The target was a helix-turn-helix domain protein, with this sequence: MLGGDRLKFLRIYHSLTQKHMAECLGCSTRWIKGIERCEVIPTEKMYHDWLDCCYGLLKPREEKKTSKKAKVKNNSVKQ

The starting antibody Fv, numbered sequentially along each chain, was: VH: QVQLQESGPGLVKPSETLSLTCTVSGGSLSSRDYPWTWIRQSPGKGLEWIGHIYYRGATKYNPSLKSRLTISIDTSKTQFSLKLSSVTAADTAIYYCVREDIGTGFDIWGQGTMVTVSS VL: DIQMTQSPSSLSASVGDRVTITCQASQDISNAVNWYQQKPGKAPKLLIYDASKLHTGVPSRFSGSGSGTDFTFTISSLQPEDIATYFCQHSYLGPPAFGGGTKVEIK

This is the structural model for those sequences.
């Protein structure tokens, strides 16, 4: 398993933002930052998803169109 | 012990397609850790990264070559390949197939094969 | 695209000399620099990764340093078997790119 500094370089190498990575993994950008600073150790699943996201084999999750109904969008608190 | 070997025609006519195969022995292509890479070397341009393929089929290409370039993989034959269309004299080079270790760099290289583009 | 400008293009030194080669990136690439040795007629061989880490089996006379845009590769005491061309390379952003190479010869 690569260390967090190397995972950061892999994300940059593939031209991905921390936000894009967070959306691929289904977590917050705070978690991504924590992993890259070596403050948090990713689970094996998160690590594999990180690599698959970098390779373009895992995309940001598309929410159901109906689940993003105007009500949900209007209720958006911060991220 | 993992070894890489390039094969294909050493002479290609201008405007035709350059086609090379890399055969990998002593290991499997199927790893998250090892994108499979093509790099070429010429007197005019030195070492130039062409692109890579991940065993599940995802590719990354040098933008300067992307419009003419296809990299493919066949994990059952432990092979990956390069096709570069519409070649010119500028494509004359030694072509290397290379293992990329995402933790370090280009750590295993084939011996290289010379490809000359000439009429 | 990020360019790597390597200098000098060639040098000649005596056995036992300290040899220094530099590489400049066209933008900040943190420590995402590797160094390769290529002997005549052979493929390149990875020596240094992440600016300063020795690849497995590489003699300790080889070293690297730097961060940002300016990088240095050093052979602390040149040996006859070190006759080669040396290349820097980045894999930070966009296509990976190599420096133009430095040919090292013995006087």
């Amino acid at each position: 398993m690569l260390g967090g500094d190397r995972l950061k370089f892999l994300r940059i190498y593939h031209s991905l933002t921390q936000k894009h990575m967070a959306e691929c993994l289904g977590c917050s950008t705070r978690w991504i930052k924590g992993i890259e600073r070596c403050e948090v150790i990713p689970t094996e699943k998160m690590y594999h998803d990180w690599l698959d996201c970098c390779y373009g084999l895992l995309k940001p999750r598309e929410e159901k169109k109906t689940s993003k109904k105007a009500k949900v969008k209007n209720n958006s608190v911060k991220q | 012990q993992v070894q890489l070997q390039e094969s294909g025609p050493g002479l290609v006519k201008p405007s035709e397609t350059l086609s090379l195969t890399c055969t990998v022995s002593g290991g499997s292509l199927s790893s998250r850790d090892y994108p499979w890479t093509w790099i070429r070397q010429s007197p005019g341009k030195g070492l130039e990264w062409i692109g890579h393929i991940y065993y599940r089929g995802a590719t990354k290409y040098n933008p300067s070559l992307k419009s003419r370039l296809t990299i493919s993989i066949d994990t059952s034959k432990t092979q990956f390949s390069l096709k570069l269309s519409s070649v010119t004299a500028a494509d004359t080079a030694i072509y290397y197939c290379v293992r990329e270790d995402i933790g370090t760099g280009f750590d295993i290289w084939g011996q290289g094969t010379m490809v000359t583009v000439s009429s | 695209d990020i360019q790597m400008t390597q200098s000098p293009s060639s040098l000649s030194a005596s056995v036992g000399d300290r040899v220094t080669i530099t590489c400049q990136a066209s933008q900040d690439i943190s420590n995402a620099v590797n160094w390769y040795q290529q002997k005549p007629g052979k493929a390149p061989k990875l020596l240094i990764y992440d600016a300063s880490k020795l690849h497995t089996g590489v003699p300790s006379r080889f070293s690297g340093s730097g961060s940002g845009t300016d990088f240095t590769f050093t052979i602390s005491s040149l040996q006859p078997e070190d006759i080669a061309t040396y290349f820097c390379q980045h894999s930070y952003l966009g296509p990976p790119a190599f420096g133009g190479g430095t040919k090292v010869e013995i006087k």

All structures and changes in binding described here were computed, not measured.

The first variant carried heavy-chain G103S in CDR-H3, where the glycine backbone hydrogen-bonded to target Arg6. Predicted binding was essentially unchanged. Serine only grazed target Leu2 and Arg6, without that bond, so a small side chain seemed tolerable but unhelpful. The starting design remained the current lead.

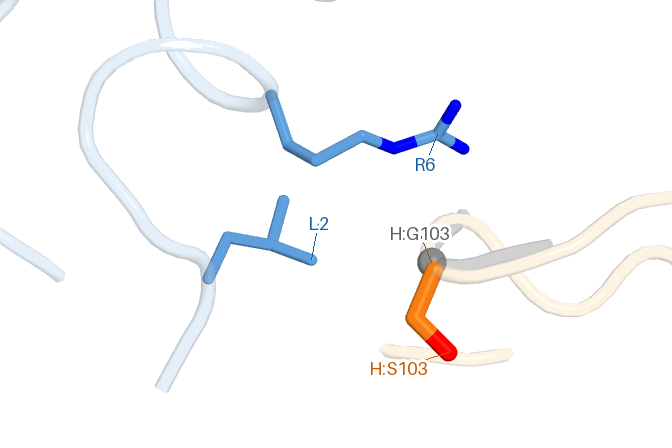
Heavy-chain G103S near target Leu2 and Arg6, with the old side chain gray, the new one orange and target residues blue. These views use one predicted model apiece and draw its polar contacts as dashes; the text goes by what most predictions agree on, which may be fewer bonds.

Light-chain S91Y replaced a CDR-L3 serine that lay against target Tyr13. The calculation had no clear preference, and the mutation was not kept. Tyrosine hydrogen-bonded to target Arg6 and touched Arg6 and Phe9, perhaps just offsetting the lost Tyr13 contact.

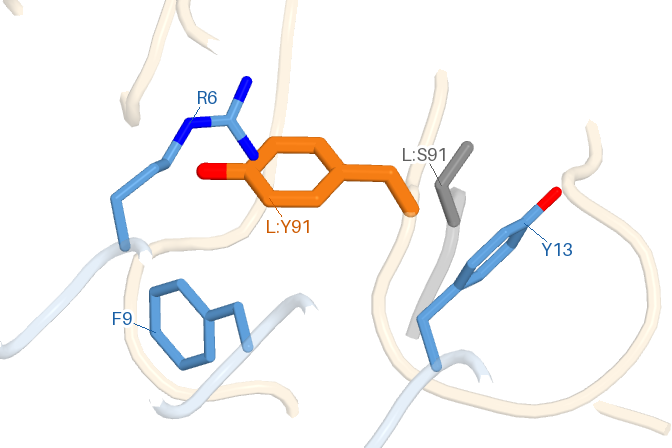
Light-chain S91Y with target Arg6, Phe9 and Tyr13.

Heavy-chain I102D changed a CDR-H3 isoleucine that nestled against target Leu2, Leu10 and Leu51 while its backbone bonded to Arg6. This variant was far less likely to bind, by the model, and had no reliable placement. Burying a charge among leucines was probably costly.

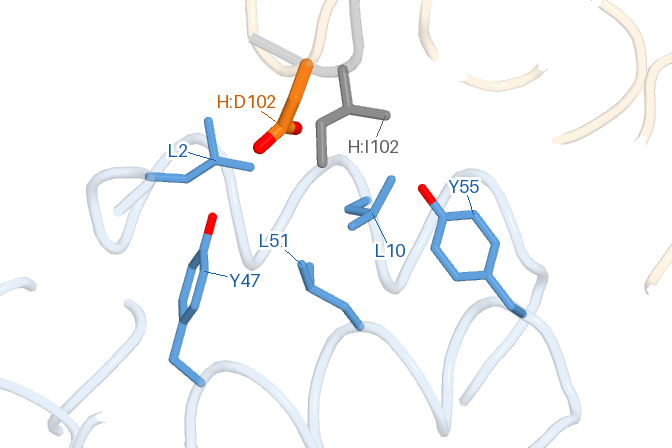
Heavy-chain I102D, overlaid on the earlier pose, with target Leu2, Leu10, Tyr47, Leu51 and Tyr55.

Heavy-chain G103T returned to the glycine whose backbone bonded to target Arg6. It was predicted to impair binding. That bond survived, but heavy-chain Ile102 lost target Leu10, and heavy-chain Thr104 lost its own bond to Arg6. Unlike serine, branched threonine may have distorted the loop.

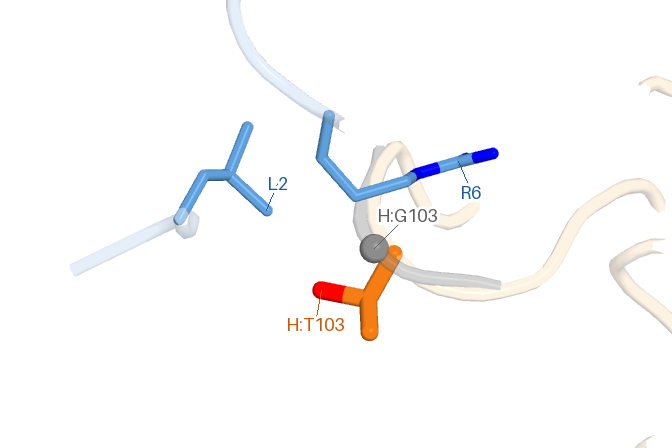
Heavy-chain G103T with target Leu2 and Arg6.

Next door, heavy-chain T104Y replaced a threonine that also reached target Arg6 through its backbone. The calculation strongly disfavored it. No dependable binding geometry emerged, though one possibility is that the ring crowded the loop around Arg6.

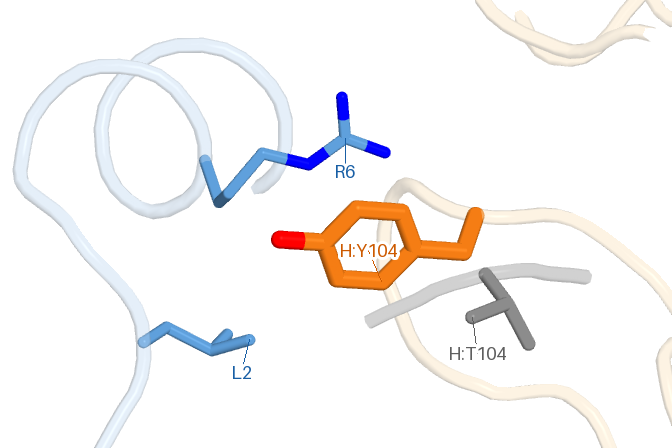
Heavy-chain T104Y with target Leu2 and Arg6.

Heavy-chain G103P put proline in place of the glycine bonded to target Arg6. The variant was predicted to bind much more weakly, and its position was uncertain. Proline restricts the backbone, so serine, threonine and proline together suggested a site needing a small, flexible residue.

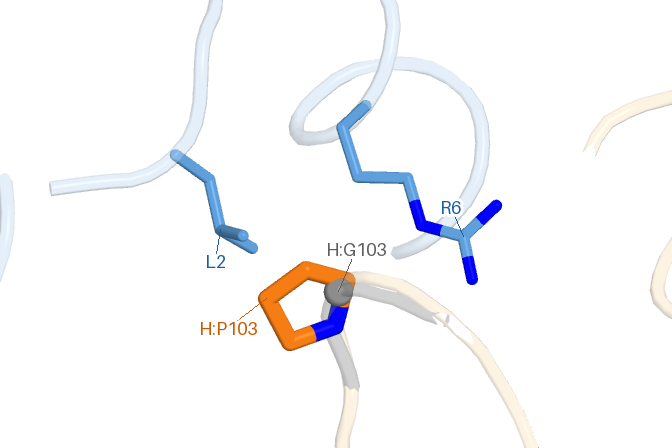
Heavy-chain G103P, overlaid on the earlier pose, with target Leu2 and Arg6.

In CDR-H2, heavy-chain A58L enlarged an alanine touching target Tyr55 and Leu57. The calculation disfavored the change. Leucine met target Gly56 and Leu57 instead. Heavy-chain His52 and Tyr55 gained contacts, but heavy-chain Arg32, Arg56 and Lys60 lost their respective links to target Tyr55, Asp52 and Tyr13. The added bulk probably shifted the interface.

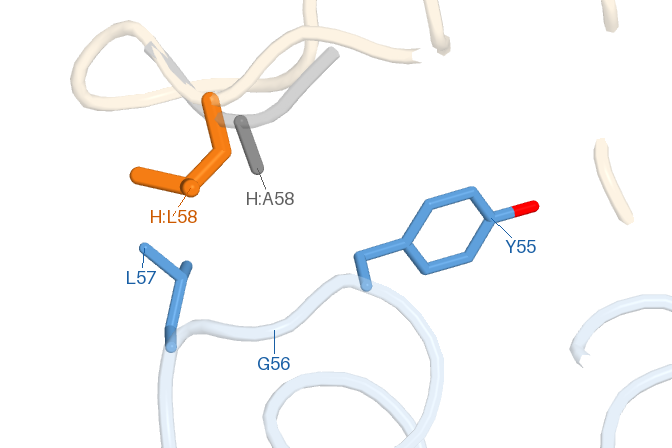
Heavy-chain A58L with target Tyr55, Gly56 and Leu57.

Heavy-chain Y54N removed a CDR-H2 ring that rested on target Tyr55 and Leu57. By the model, binding became less likely. Asparagine still reached Tyr55 but not Leu57, suggesting that a small polar group covered this hydrophobic patch poorly.

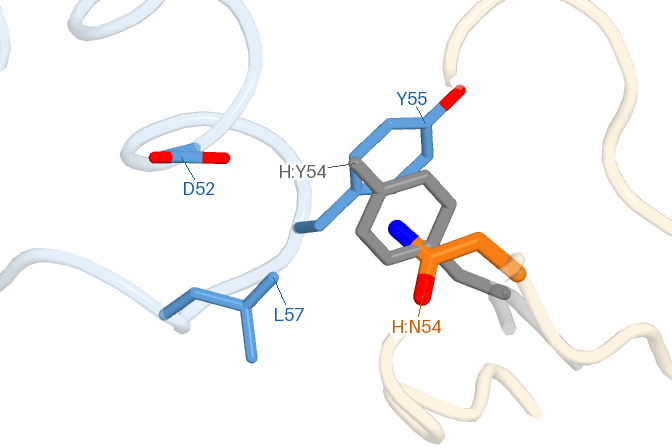
Heavy-chain Y54N with target Asp52, Tyr55 and Leu57.

Light-chain L93P altered a CDR-L3 leucine in contact with target Ile12 and Ser15. It was predicted to impair binding severely, and the model found no convincing arrangement. Proline may have both sacrificed leucine's packing and bent the neighboring backbone, where light-chain Tyr92 bonded to target Tyr13.

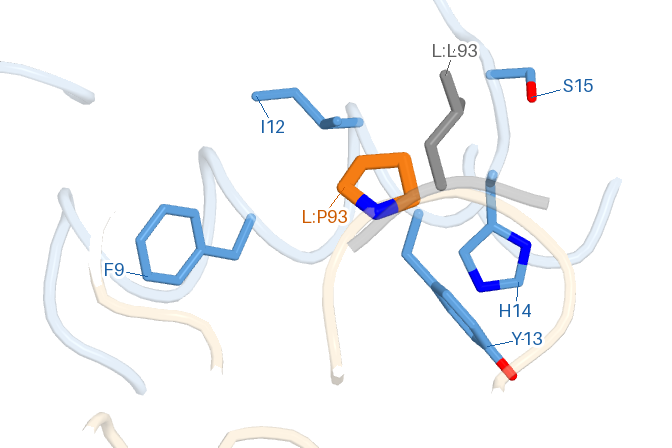
Light-chain L93P, overlaid on the earlier pose, with target Phe9, Ile12, Tyr13, His14 and Ser15.

Heavy-chain K60V shortened a CDR-H2 lysine that ran alongside target Tyr13. Weaker binding was predicted. Valine merely brushed target His14, presumably lacking lysine's reach and charged tip.

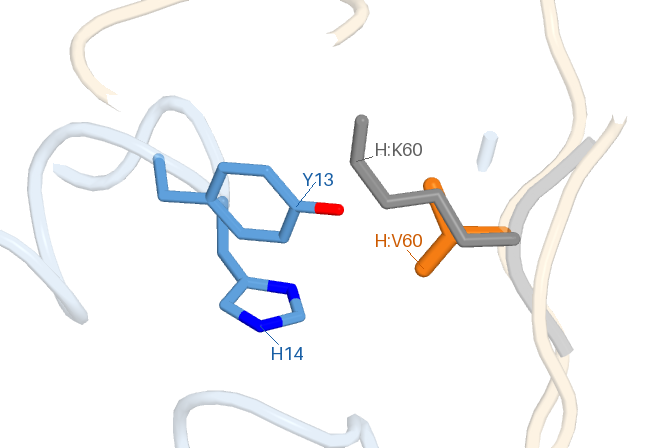
Heavy-chain K60V with target Tyr13 and His14.

Heavy-chain Y54R exchanged the ring on target Tyr55 and Leu57 for a long, positive side chain. This was heavily disfavored by the calculation and gave no trustworthy complex. Like asparagine, arginine was probably a poor substitute for an aromatic surface.

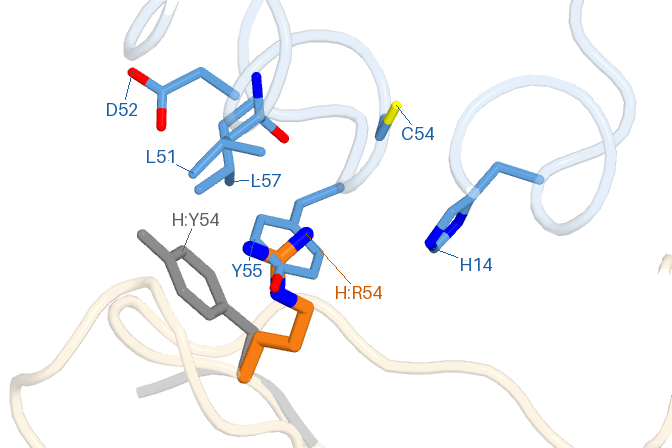
Heavy-chain Y54R, overlaid on the earlier pose, with target His14, Leu51, Asp52, Cys54, Tyr55 and Leu57.

Heavy-chain R32F replaced a CDR-H1 arginine that touched target His48 and Leu51, formed a salt bridge with Asp52 and made a backbone hydrogen bond to Tyr55. Predicted binding fell sharply. Phenylalanine kept the packing and backbone bond, and even added target Tyr47, which pointed to the missing salt bridge as the likely cause.

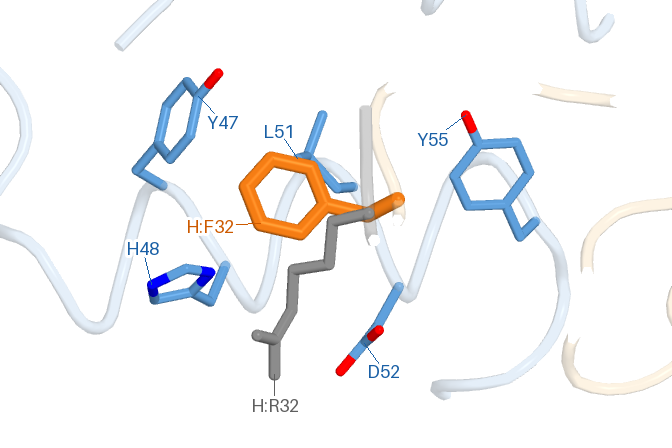
Heavy-chain R32F with target Tyr47, His48, Leu51, Asp52 and Tyr55.

Heavy-chain Y54D introduced a negative charge where tyrosine covered target Tyr55 and Leu57. The model judged binding much less likely and could not settle on a placement. Repulsion from target Asp52 may have contributed, but asparagine and arginine had also fared poorly, making the lost ring the likeliest shared explanation.

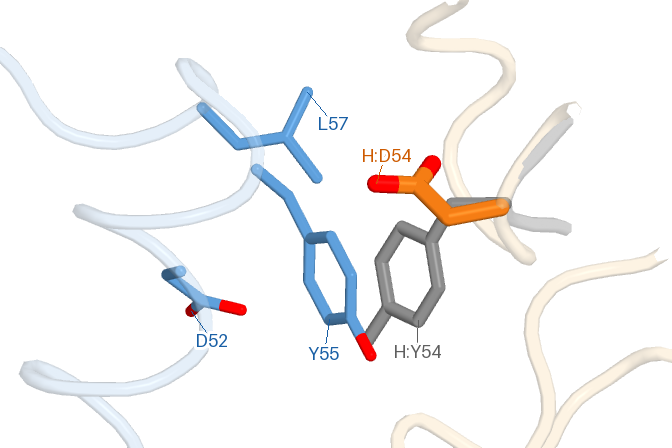
Heavy-chain Y54D, overlaid on the earlier pose, with target Asp52, Tyr55 and Leu57.

Light-chain A32V enlarged a CDR-L1 alanine that had no consistent contact with the target. It was predicted to improve binding and became the current lead. Valine leaned against target Phe9, while light-chain Asn31 lost that contact. A compact hydrophobic group probably suited the ring better than a polar amide.

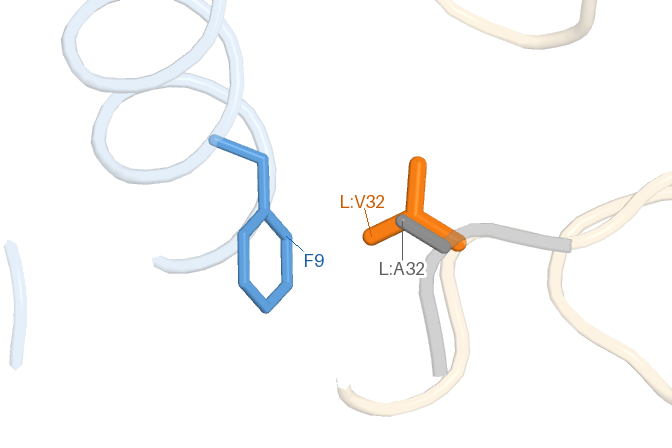
Light-chain A32V with target Phe9.

On that background, heavy-chain K60L replaced the lysine beside target Tyr13. The variant was predicted to bind more weakly than the current lead. Leucine still touched Tyr13, so the contacts did not explain the decline, although both leucine and valine lacked lysine's length and charge.

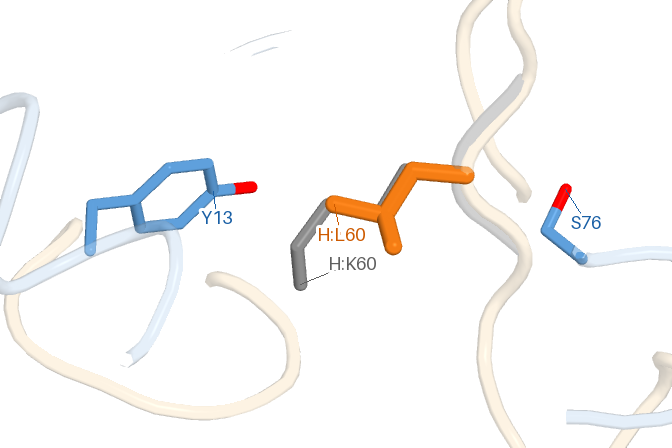
Heavy-chain K60L, with the earlier binder overlaid on the new pose, and target Tyr13 and Ser76.

Heavy-chain Y55R changed a CDR-H2 tyrosine that made no lasting contact with the target. The calculation strongly favored it, and it joined light-chain A32V in the current lead. Arginine formed a salt bridge with target Asp52, taking over from heavy-chain Arg56, and lay along target Leu57. Heavy-chain His52 moved from target Tyr13 to target Tyr55, which also gained heavy-chain Ile102 but lost its bond to heavy-chain Arg32. A better-placed charge and closer packing probably explained the gain.

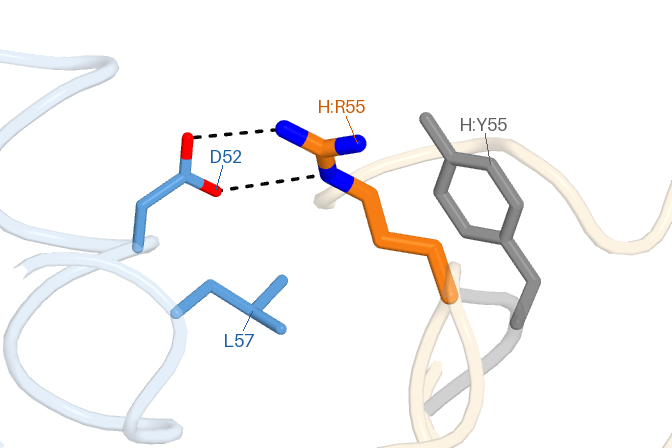
Heavy-chain Y55R with target Asp52 and Leu57.

Light-chain D50R reversed the charge of a CDR-L2 aspartate salt-bridged to target Arg6. It was predicted to impair binding and was dropped. The two arginines sat close together, probably repelling each other. Light-chain Asn31 gained a bond to Arg6, but heavy-chain Ile102 lost its own and traded target Leu2 and Leu51 for Leu10.

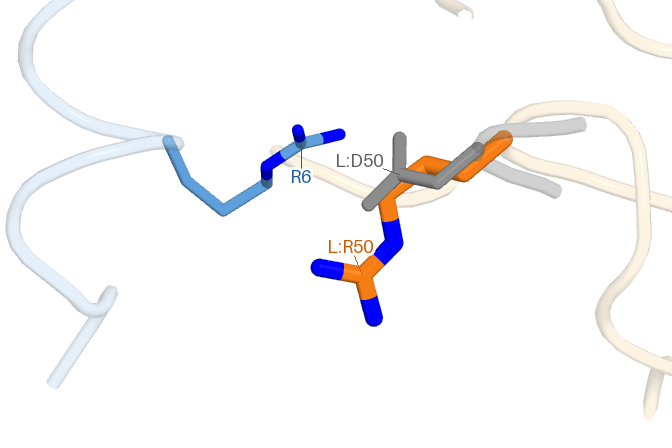
Light-chain D50R with target Arg6.

Light-chain G94M added a side chain to a CDR-L3 glycine that only skimmed target Tyr13. This variant was predicted to bind more tightly and became the current lead. Methionine lay against target Tyr13 and His14, and its backbone hydrogen-bonded to that of Tyr13. Heavy-chain Lys60 also gained hydrogen bonds to target His14 and the Cys54 backbone. The flexible side chain plausibly filled unused space and steadied its surroundings.

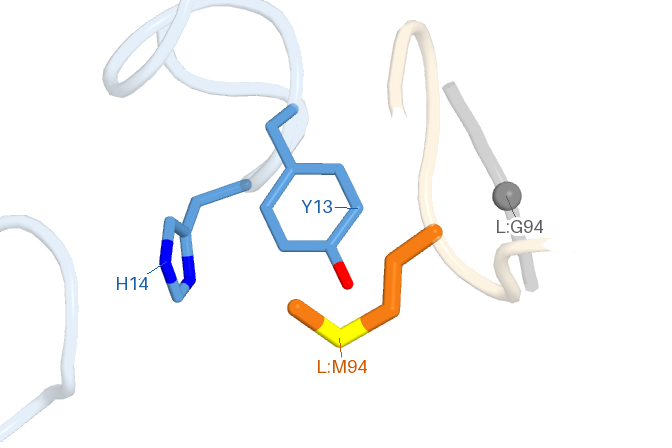
Light-chain G94M with target Tyr13 and His14.

The best design overall combined light-chain A32V, heavy-chain Y55R and light-chain G94M. It had a confidently modelled interface and was predicted to bind far more tightly than the starting antibody. Its sequence was: VH: QVQLQESGPGLVKPSETLSLTCTVSGGSLSSRDYPWTWIRQSPGKGLEWIGHIYRRGATKYNPSLKSRLTISIDTSKTQFSLKLSSVTAADTAIYYCVREDIGTGFDIWGQGTMVTVSS VL: DIQMTQSPSSLSASVGDRVTITCQASQDISNVVNWYQQKPGKAPKLLIYDASKLHTGVPSRFSGSGSGTDFTFTISSLQPEDIATYFCQHSYLMPPAFGGGTKVEIK

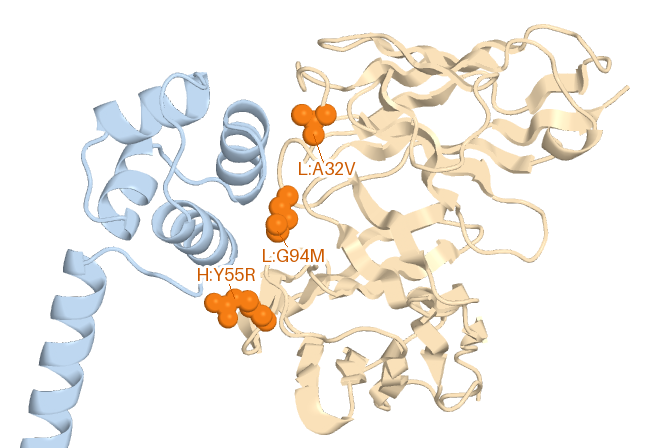
The final complex, with the target pale blue, the binder pale orange and the mutated side chains as orange spheres.

Against this target, the predictions favored complementary charges: heavy-chain Arg32 and Arg55 facing target Asp52, and light-chain Asp50 facing target Arg6. Arg6 was also held by the backbone of heavy-chain residues 102 to 104, where a small, flexible residue at 103 and threonine at 104 fared best.

Elsewhere the predictions favored fitted nonpolar surfaces. Heavy-chain Ile102 met the target's leucines, while aromatic heavy-chain Tyr54 and small Ala58 sat by the target's Tyr55 and Leu57 patch. Light-chain Val32, Tyr92, Leu93 and Met94 covered target Phe9, Ile12, Tyr13 and His14, with the long, charged heavy-chain Lys60 alongside. Each gain came from a position that had made little or no contact.

The calculations argued against removing the salt bridges of heavy-chain Arg32 or light-chain Asp50, putting polar or charged groups in place of heavy-chain Tyr54 or Ile102, and making heavy-chain Lys60 hydrophobic. They also disfavored bulk at heavy-chain 58 or 104, branching at heavy-chain 103, and proline at heavy-chain 103 or light-chain 93.